Design review of a nanobody against a Bradyrhizobium DUF6894 protein

The starting design is a nanobody (VHH) that sits across a helix, a strand and neighbouring loops of a DUF6894 domain-containing protein from Bradyrhizobium. All structures and binding effects here are computed, not measured.

Target sequence: MPRYFFHISDSSSLDDAGTELPDIAAARAEAVQMSGQIIKQGSMGNLWKDIPWEMKVTDGPLPHGRTLFVLRFTALQSEPPS

Starting design: QVQLVESGGGLVQPRGSLRLSCAASGFTSEILRVSWYRQAPGKEREMVSTIGWATGSTNYSDSVKGRFTISRDNAKNTVYLHMNSLKPEDTAVYYCNAFTFGGNPWGQGTQVTVSS

This is the structural model for those sequences.
Amino acid sequence: MPRYFFHISDSSSLDDAGTELPDIAAARAEAVQMSGQIIKQGSMGNLWKDIPWEMKVTDGPLPHGRTLFVLRFTALQSEPPS
Amino acid sequence: QVQLVESGGGLVQPRGSLRLSCAASGFTSEILRVSWYRQAPGKEREMVSTIGWATGSTNYSDSVKGRFTISRDNAKNTVYLHMNSLKPEDTAVYYCNAFTFGGNPWGQGTQVTVSS
């Protein structure tokens, strides 16, 4: 069963353990689930108070793993009229 | 910050059993997964088992499959490693590690010694 590694753009949050999942569709679903948990909690992943971040998913631990896909999260607020 | 404290290590006979605990404190809502690692003298630290904090999904290294079980008590913010059928080659310092949005903190480790 393939193993997928879910890294958060802050370099201090690299995934060395990984998760066994049946395929890349399952890896995409897991990445969405984890990212949603981070955004929902709001304390560290609050897009209105924190910088933009991304989740990079690889097929091995860095630096040796190849990037399979990236989820990027940002919030943009329109400037109010003057 | 998340802080982790391991406990439950000790001296045990071959084929014996032991339960390790990893108590998490601080910003525990930021935890995404908890893993157990071990490091034997003169060897590199290796992953033993992993559990998803919210999902409960588990993974095991081949060397411990069928013998070790990882679990979580949500009410106590504690992850357990139930070790059965212990062998001398399981002798190591066992560390827990949290994967969080803001970092990957480690515990101090707990010694497990399996000797006849």

Numbering is sequential along each chain, with no antibody scheme applied. CDR1 lies along the helix, with Leu32 against target Met34, Gln37 and Ile38, while its Arg33 forms a salt bridge with target Asp15. In CDR2, Asn59 meets target Thr19 and Glu20. CDR3 makes backbone hydrogen bonds to target Ser13 and sets Phe99 and Phe101 against nonpolar residues around target Ile8. Each variant is made from, and compared with, the best design so far, called the parent sequence. Mutations always refer to the binder.

S29N+E30F ranks about level with the starting design and is not kept. Asn29 gains a backbone hydrogen bond to target Gln41, but Phe30 only rests against target Ser43 and Met44, giving up the glutamate's bond to that serine. Binder Ile31 also loses its bond to target Gln37, so gains and losses may cancel.

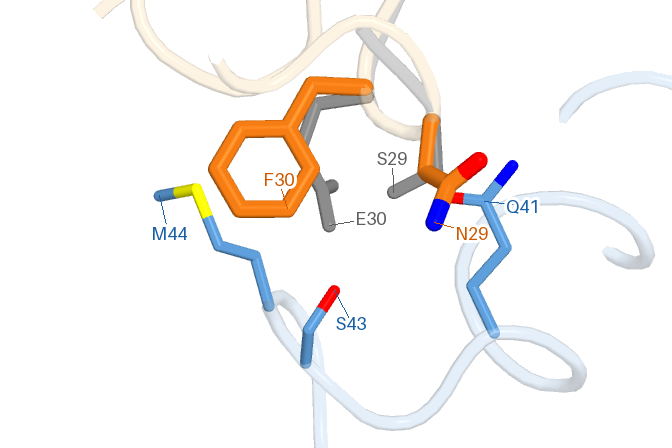
S29N+E30F beside target Gln41, Ser43 and Met44, with old side chains in gray, new ones in orange and target residues in blue. In every panel, a dashed line is a polar contact in that particular model; the discussion ignores those that don't recur across predictions.

G52S+S57I ranks far higher and becomes the parent sequence. Neither CDR2 position had a steady contact before. Now Ser52 hydrogen-bonds to target Glu30 on the helix, and Ile57 lies against target Leu21. A hydroxyl suits a carboxylate and an aliphatic side chain suits a leucine, so either or both could account for the gain.

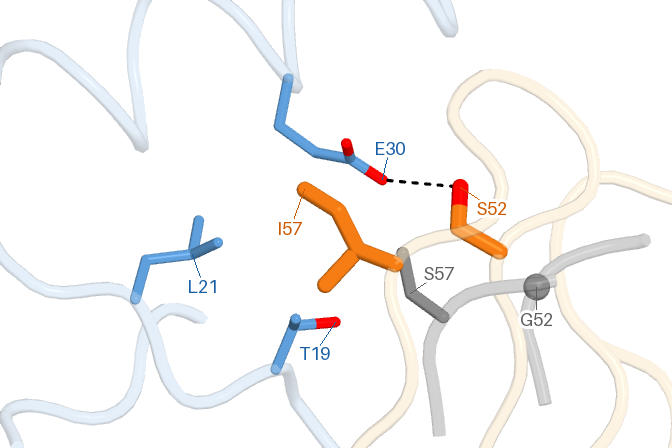
G52S+S57I with target Thr19, Leu21 and Glu30.

S29F+E30S+R33K+F101S leaves predicted affinity essentially unchanged, and the parent sequence stays. Lys33 preserves the salt bridge to target Asp15. Ser101 gives up most of the phenylalanine's nonpolar contacts, but its backbone bonds to target Ser11, and Ser30 bonds to target Gln41. These polar gains may offset the missing ring.

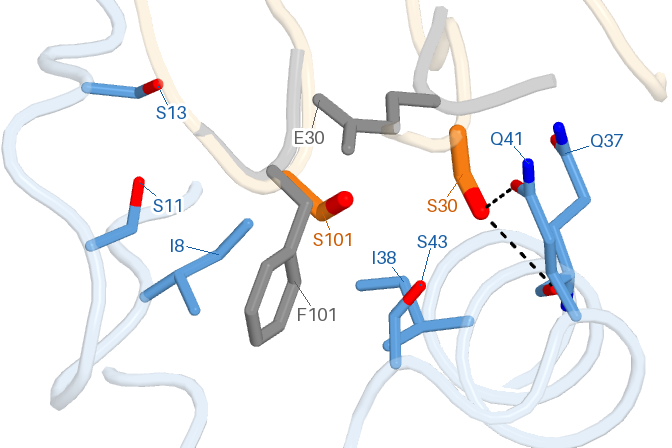
E30S+F101S near target Ile8, Ser11, Ile38 and Gln41.

A54V+T55S outperforms the parent sequence in silico and is carried forward. Val54 keeps the alanine's contacts with target Gln33 and Met34 and extends to Gln37. Ser55 touches less of the helix than threonine did but retains the hydrogen bond to target Glu30. Together they plausibly fit the helix surface more closely.

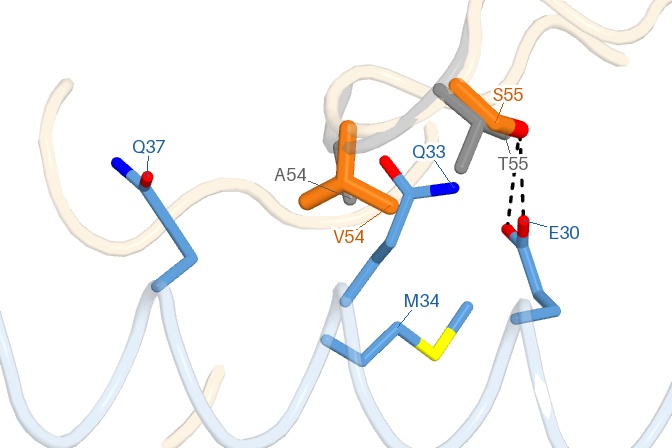
A54V+T55S against target Glu30, Gln33, Met34 and Gln37.

I57L+G102L ranks lower and is dropped. Leu102 reaches target Met44, but Leu57 only grazes target Leu21, where isoleucine made steady contact. The shape of the side chain at 57 may matter as well as its hydrophobicity.

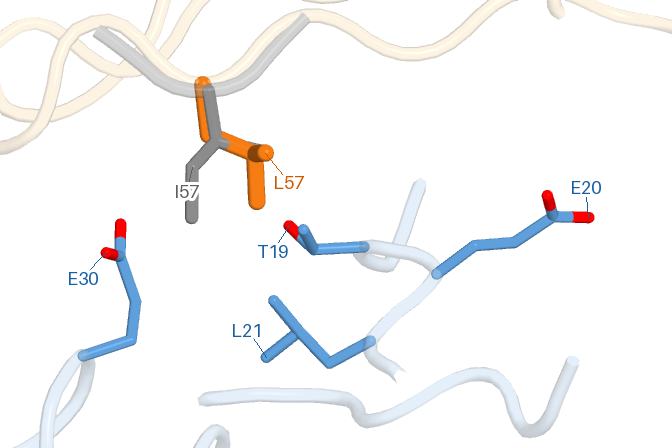
I57L near target Thr19, Glu20, Leu21 and Glu30.

R33K+G102F ranks about the same and is not adopted. Lys33 holds the salt bridge to target Asp15 and bonds to the backbone of target Gly18 in place of Thr19. Phe102, like the glycine before it, hardly engages the target. Either positive side chain seems to serve at 33.

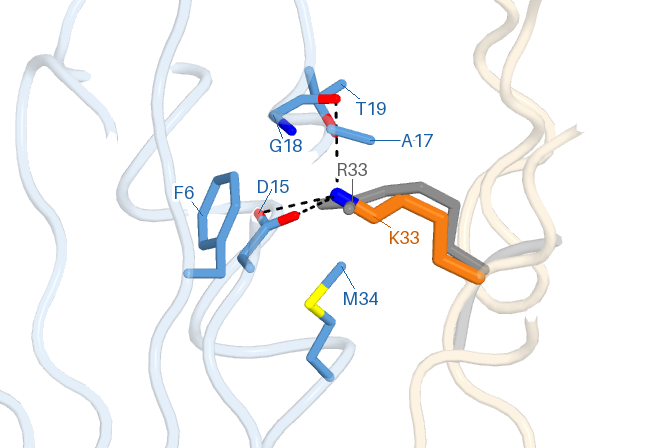
R33K with target Asp15, Gly18 and Thr19.

With E30I+N59I+F99M+G102A, predicted affinity falls sharply. Phe99 lay against target Phe6, Ile8, Ser13 and Asp15, whereas Met99 reaches only the aspartate. Ile59 cannot make the asparagine's hydrogen bond to the backbone of target Glu20, and binder Ile57 comes away from target Leu21. Losing the ring against the strand is one likely cause among several.

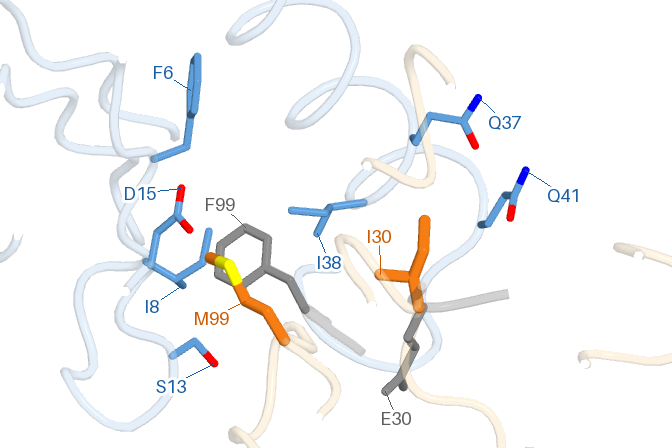
E30I+F99M among target Phe6, Ile8, Asp15, Gln37 and Ile38.

T100S+N104F is a poorer predicted binder. Ser100 keeps the backbone bond to target Ser13, but Phe104 replaces a hydrogen bond to the backbone of target Leu14 with nonpolar contact. Nearby, binder Phe101 loses its hold on target Ser11, Gly45 and Trp53, suggesting that CDR3 is less well seated.

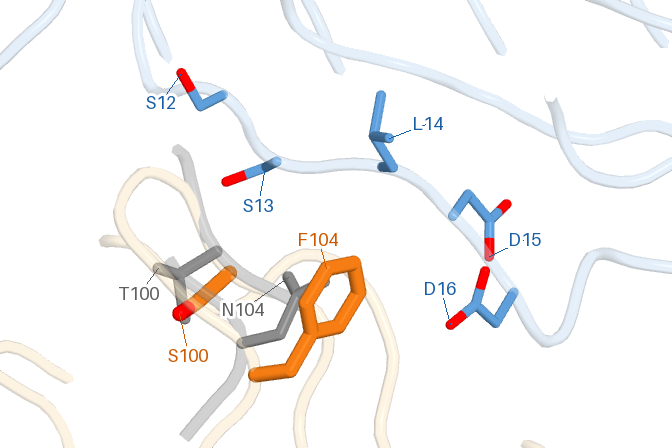
T100S+N104F along target Ser12 to Asp16.

S29L+V54Y+I57N+F101I ranks far worse. Leu29 loses the serine's bond to target Gln41, the bulky Tyr54 leaves target Gln33 and Met34, and Asn57 trades contact with target Leu21 for hydrogen bonds. Ile101 retains only target Ile38 and Met44. With all three loops disturbed, no single mutation can be blamed.

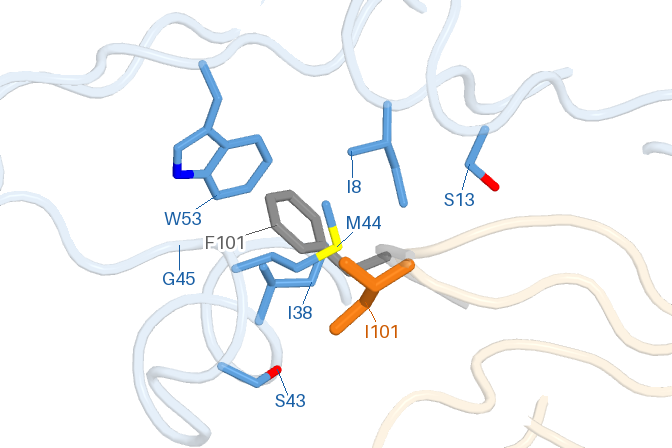
F101I near target Ile8, Ile38, Met44 and Trp53.

E30Y+R33Q underperforms in silico. Tyr30 preserves the glutamate's contacts with target Ser43 and Met44, but neutral Gln33 loses both the salt bridge to target Asp15 and the bond to target Thr19. The missing positive charge is the likelier explanation.

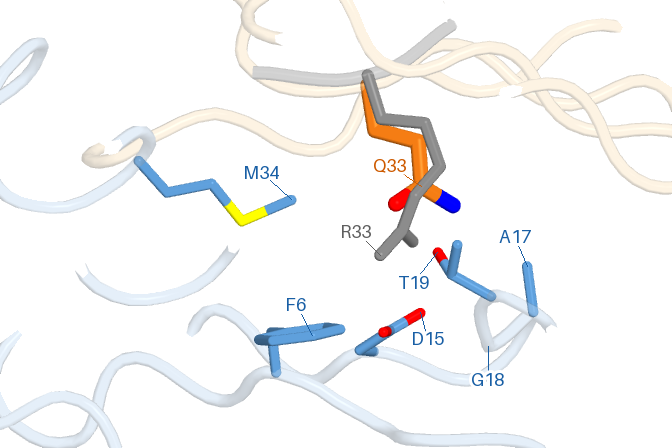
R33Q facing target Asp15, Ala17, Gly18 and Thr19.

Predicted affinity falls with S55G+F101Y. Tyr101 adds hydrogen bonds to target Asp10 and Gly45, though it loses touch with target Trp53. Gly55 has no hydroxyl to offer target Glu30, and binder Ser52 lets go of that carboxylate too. The loss in CDR2 may outweigh whatever the tyrosine adds.

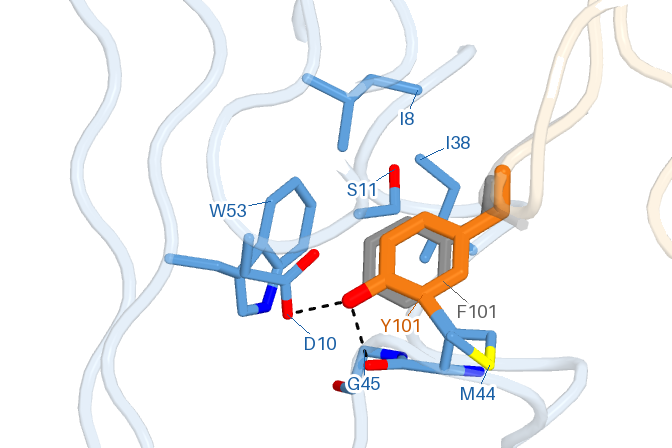
F101Y among target Asp10, Ser11, Met44, Gly45 and Trp53.

R33Y+S55Q is a much poorer predicted binder. Tyr33 hydrogen-bonds to target Asp15 but cannot pair with its charge. Gln55 lies against target Gln33, and neither it nor Ser52 bonds to target Glu30, while binder Val54 loses part of its helix contact. Weakening the hold on both acidic sites probably explains the size of the drop.

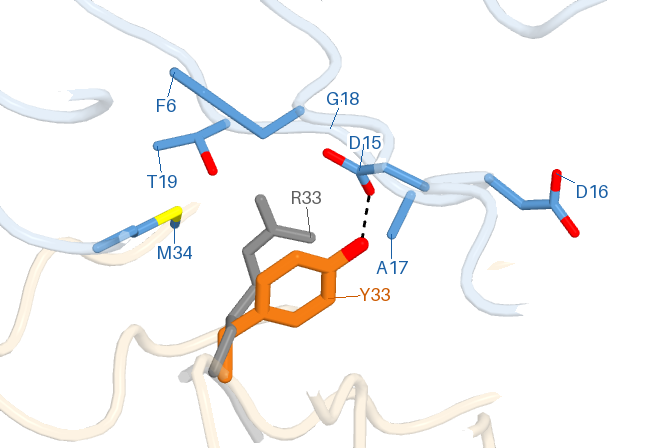
R33Y beside target Asp15, Ala17 and Thr19.

R33Y+F99W ranks far lower. The complex cannot be modelled with confidence, so there are no new contacts to interpret. The variant removes the charge facing target Asp15 and enlarges the ring facing target Phe6 and Ile8, and either could upset the fit.

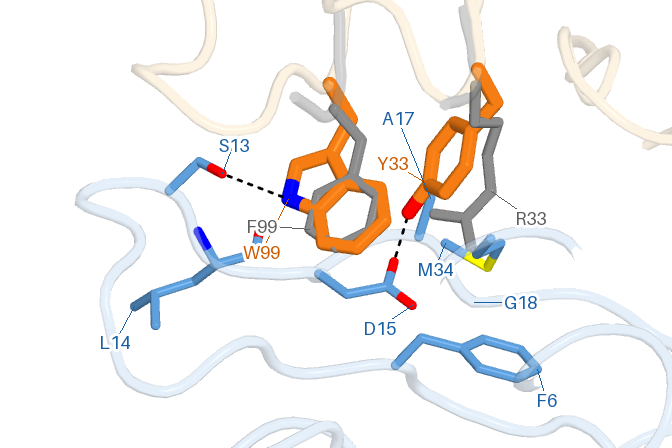
R33Y+F99W with target Phe6, Ser13, Asp15 and Met34.

E30S+W53S+F101A+G102F ranks higher and becomes the parent sequence. Ser30 exchanges the glutamate's contacts with target Ser43 and Met44 for a backbone bond to target Gln41, and binder Ser29 and Ile31 also gain backbone bonds to the helix. Ala101 sheds most of the ring's contacts but keeps target Ser11 and Ile38, while Phe102 settles against target Ser43. Binder position 53 makes little contact before or after. Smaller side chains may let CDR1 sit closer to the helix, although the credit cannot be divided.

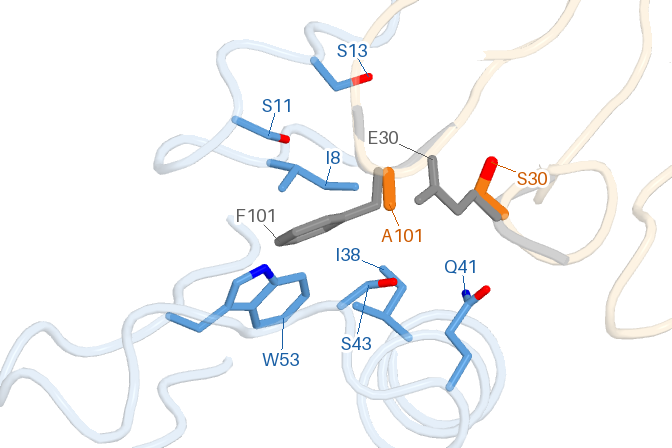
E30S+F101A near target Ser11, Ile38, Gln41 and Ser43.

S30K+S35L+S52R+F99R underperforms by a wide margin in silico. No reliable binding mode emerges, so contacts cannot explain the result. Long charged side chains replace both the serine that bonded to target Glu30 and the ring on the target strand, and may fit neither place.

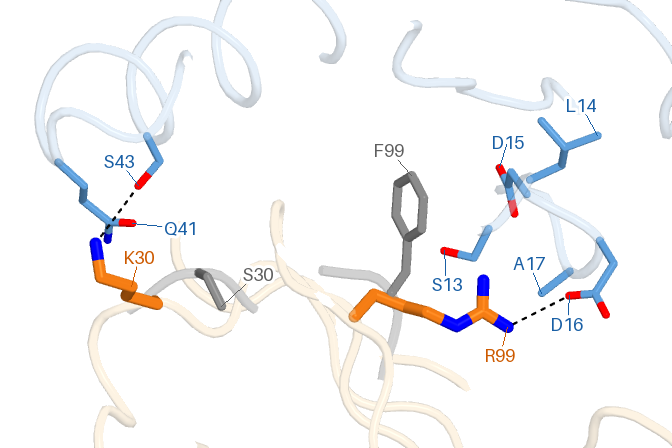
S30K+F99R with target Ser13, Asp15, Gln41 and Ser43.

For S29E+S55G+F99N+N104R, predicted affinity falls steeply. The binder's placement is too uncertain to read. The mutations remove Phe99 along with side chains that bonded to target Gln41, Glu30 and Leu14, which may leave too little to anchor the loops.

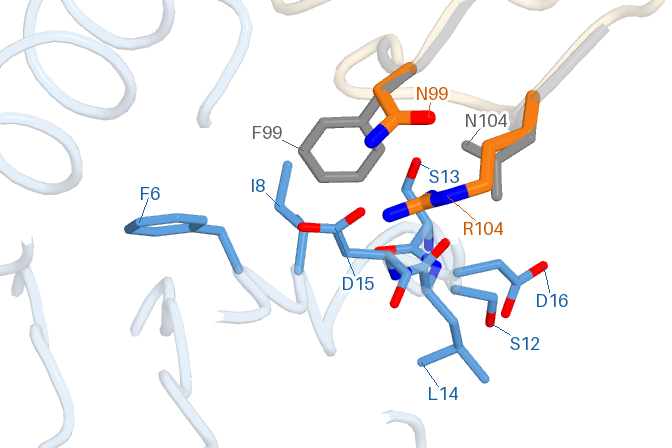
F99N+N104R laid onto the parent sequence's pose, near target Phe6, Ile8, Ser13 and Leu14.

T50L+N59R ranks on a par with the parent sequence, which is retained. Leu50 makes contact with target Thr19, where threonine contributed little. Arg59 exchanges that same target residue for Met1 and keeps the bond to the backbone of target Glu20. The contacts seem to be redistributed without real gain.

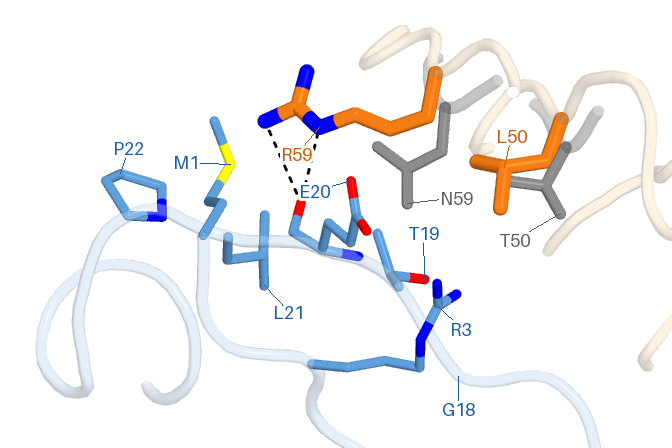
T50L+N59R near target Met1, Thr19 and Glu20.

S29P+T100S makes no appreciable difference to the ranking and is not kept. Pro29 still bonds through its backbone to target Gln37, and rests against target Gln41 instead of bonding to it. Ser100 again keeps the backbone bond to target Ser13. This tolerance hints that N104F was the costly half of T100S+N104F.

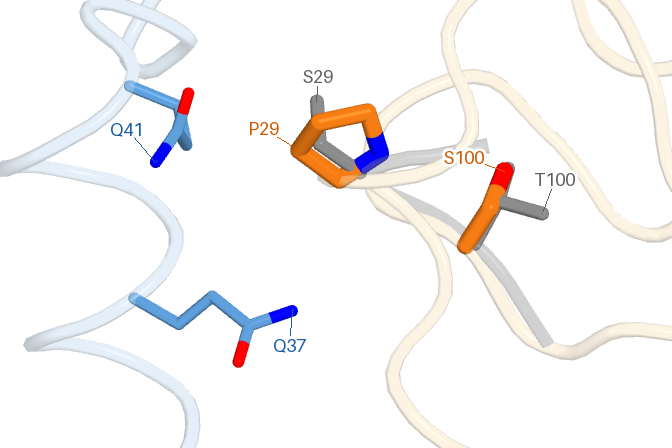
S29P+T100S with target Gln37 and Gln41.

S52K+A101V ranks much lower. Lys52 turns the hydrogen bond to target Glu30 into a salt bridge, but binder Arg33 loses target Gly18 and Thr19, and Val54 loses target Met34. Val101 adds contact with target Ser43 and forfeits the backbone bond to target Ser11. The long lysine, now against target Thr19, may crowd its neighbours despite its matching charge.

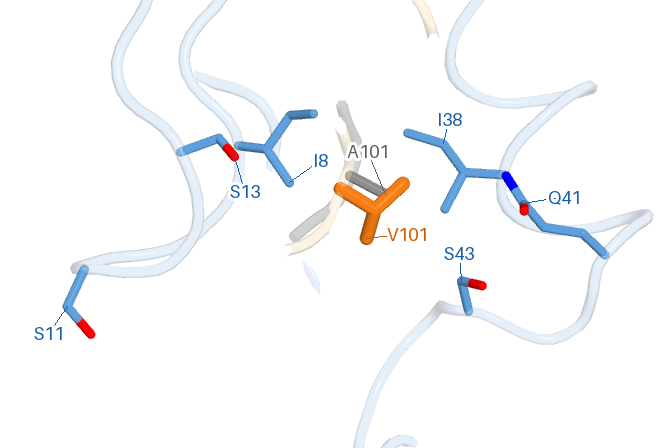
A101V beside target Ser11, Ile38 and Ser43.

The best design overall carries E30S+G52S+W53S+A54V+T55S+S57I+F101A+G102F. It ranks far higher than the starting design, and its interface is predicted with confidence.

Final sequence: QVQLVESGGGLVQPRGSLRLSCAASGFTSSILRVSWYRQAPGKEREMVSTISSVSGITNYSDSVKGRFTISRDNAKNTVYLHMNSLKPEDTAVYYCNAFTAFGNPWGQGTQVTVSS

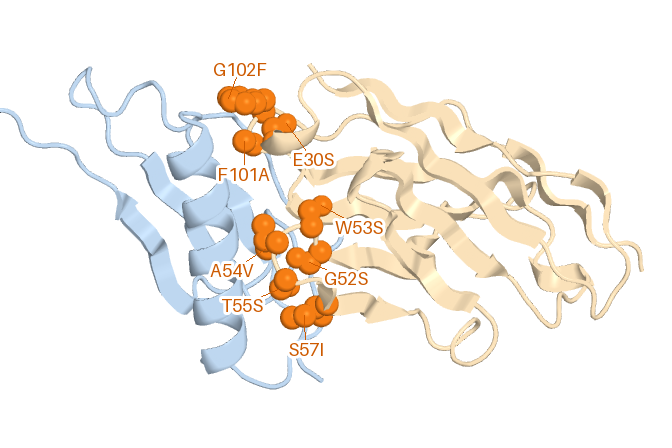
The whole final complex, with the target in pale blue, the binder in pale orange and side chains that differ from the start as orange spheres.

The predictions favor a binder that satisfies two acidic sites on the target: Asp15 with arginine or lysine at binder position 33, and Glu30 with small hydroxyl side chains at 52 and 55. They also favor well-fitted nonpolar contacts, with Val54 on the helix, Ile57 on target Leu21 and Phe99 on target Phe6 and Ile8. Backbone hydrogen bonds hold CDR1 to target Gln37 and Gln41 and CDR3 to target Ser11 and Ser13, with binder Asn104 bonding alongside. Small residues can suffice at binder positions 30 and 101.

Because the mutations came in groups, these preferences remain inferences. On that basis, the predictions argue against a neutral residue at 33, long side chains at 52, loss of the hydroxyl at 55 and, especially, replacing Phe99, since every variant that did so ranks far lower.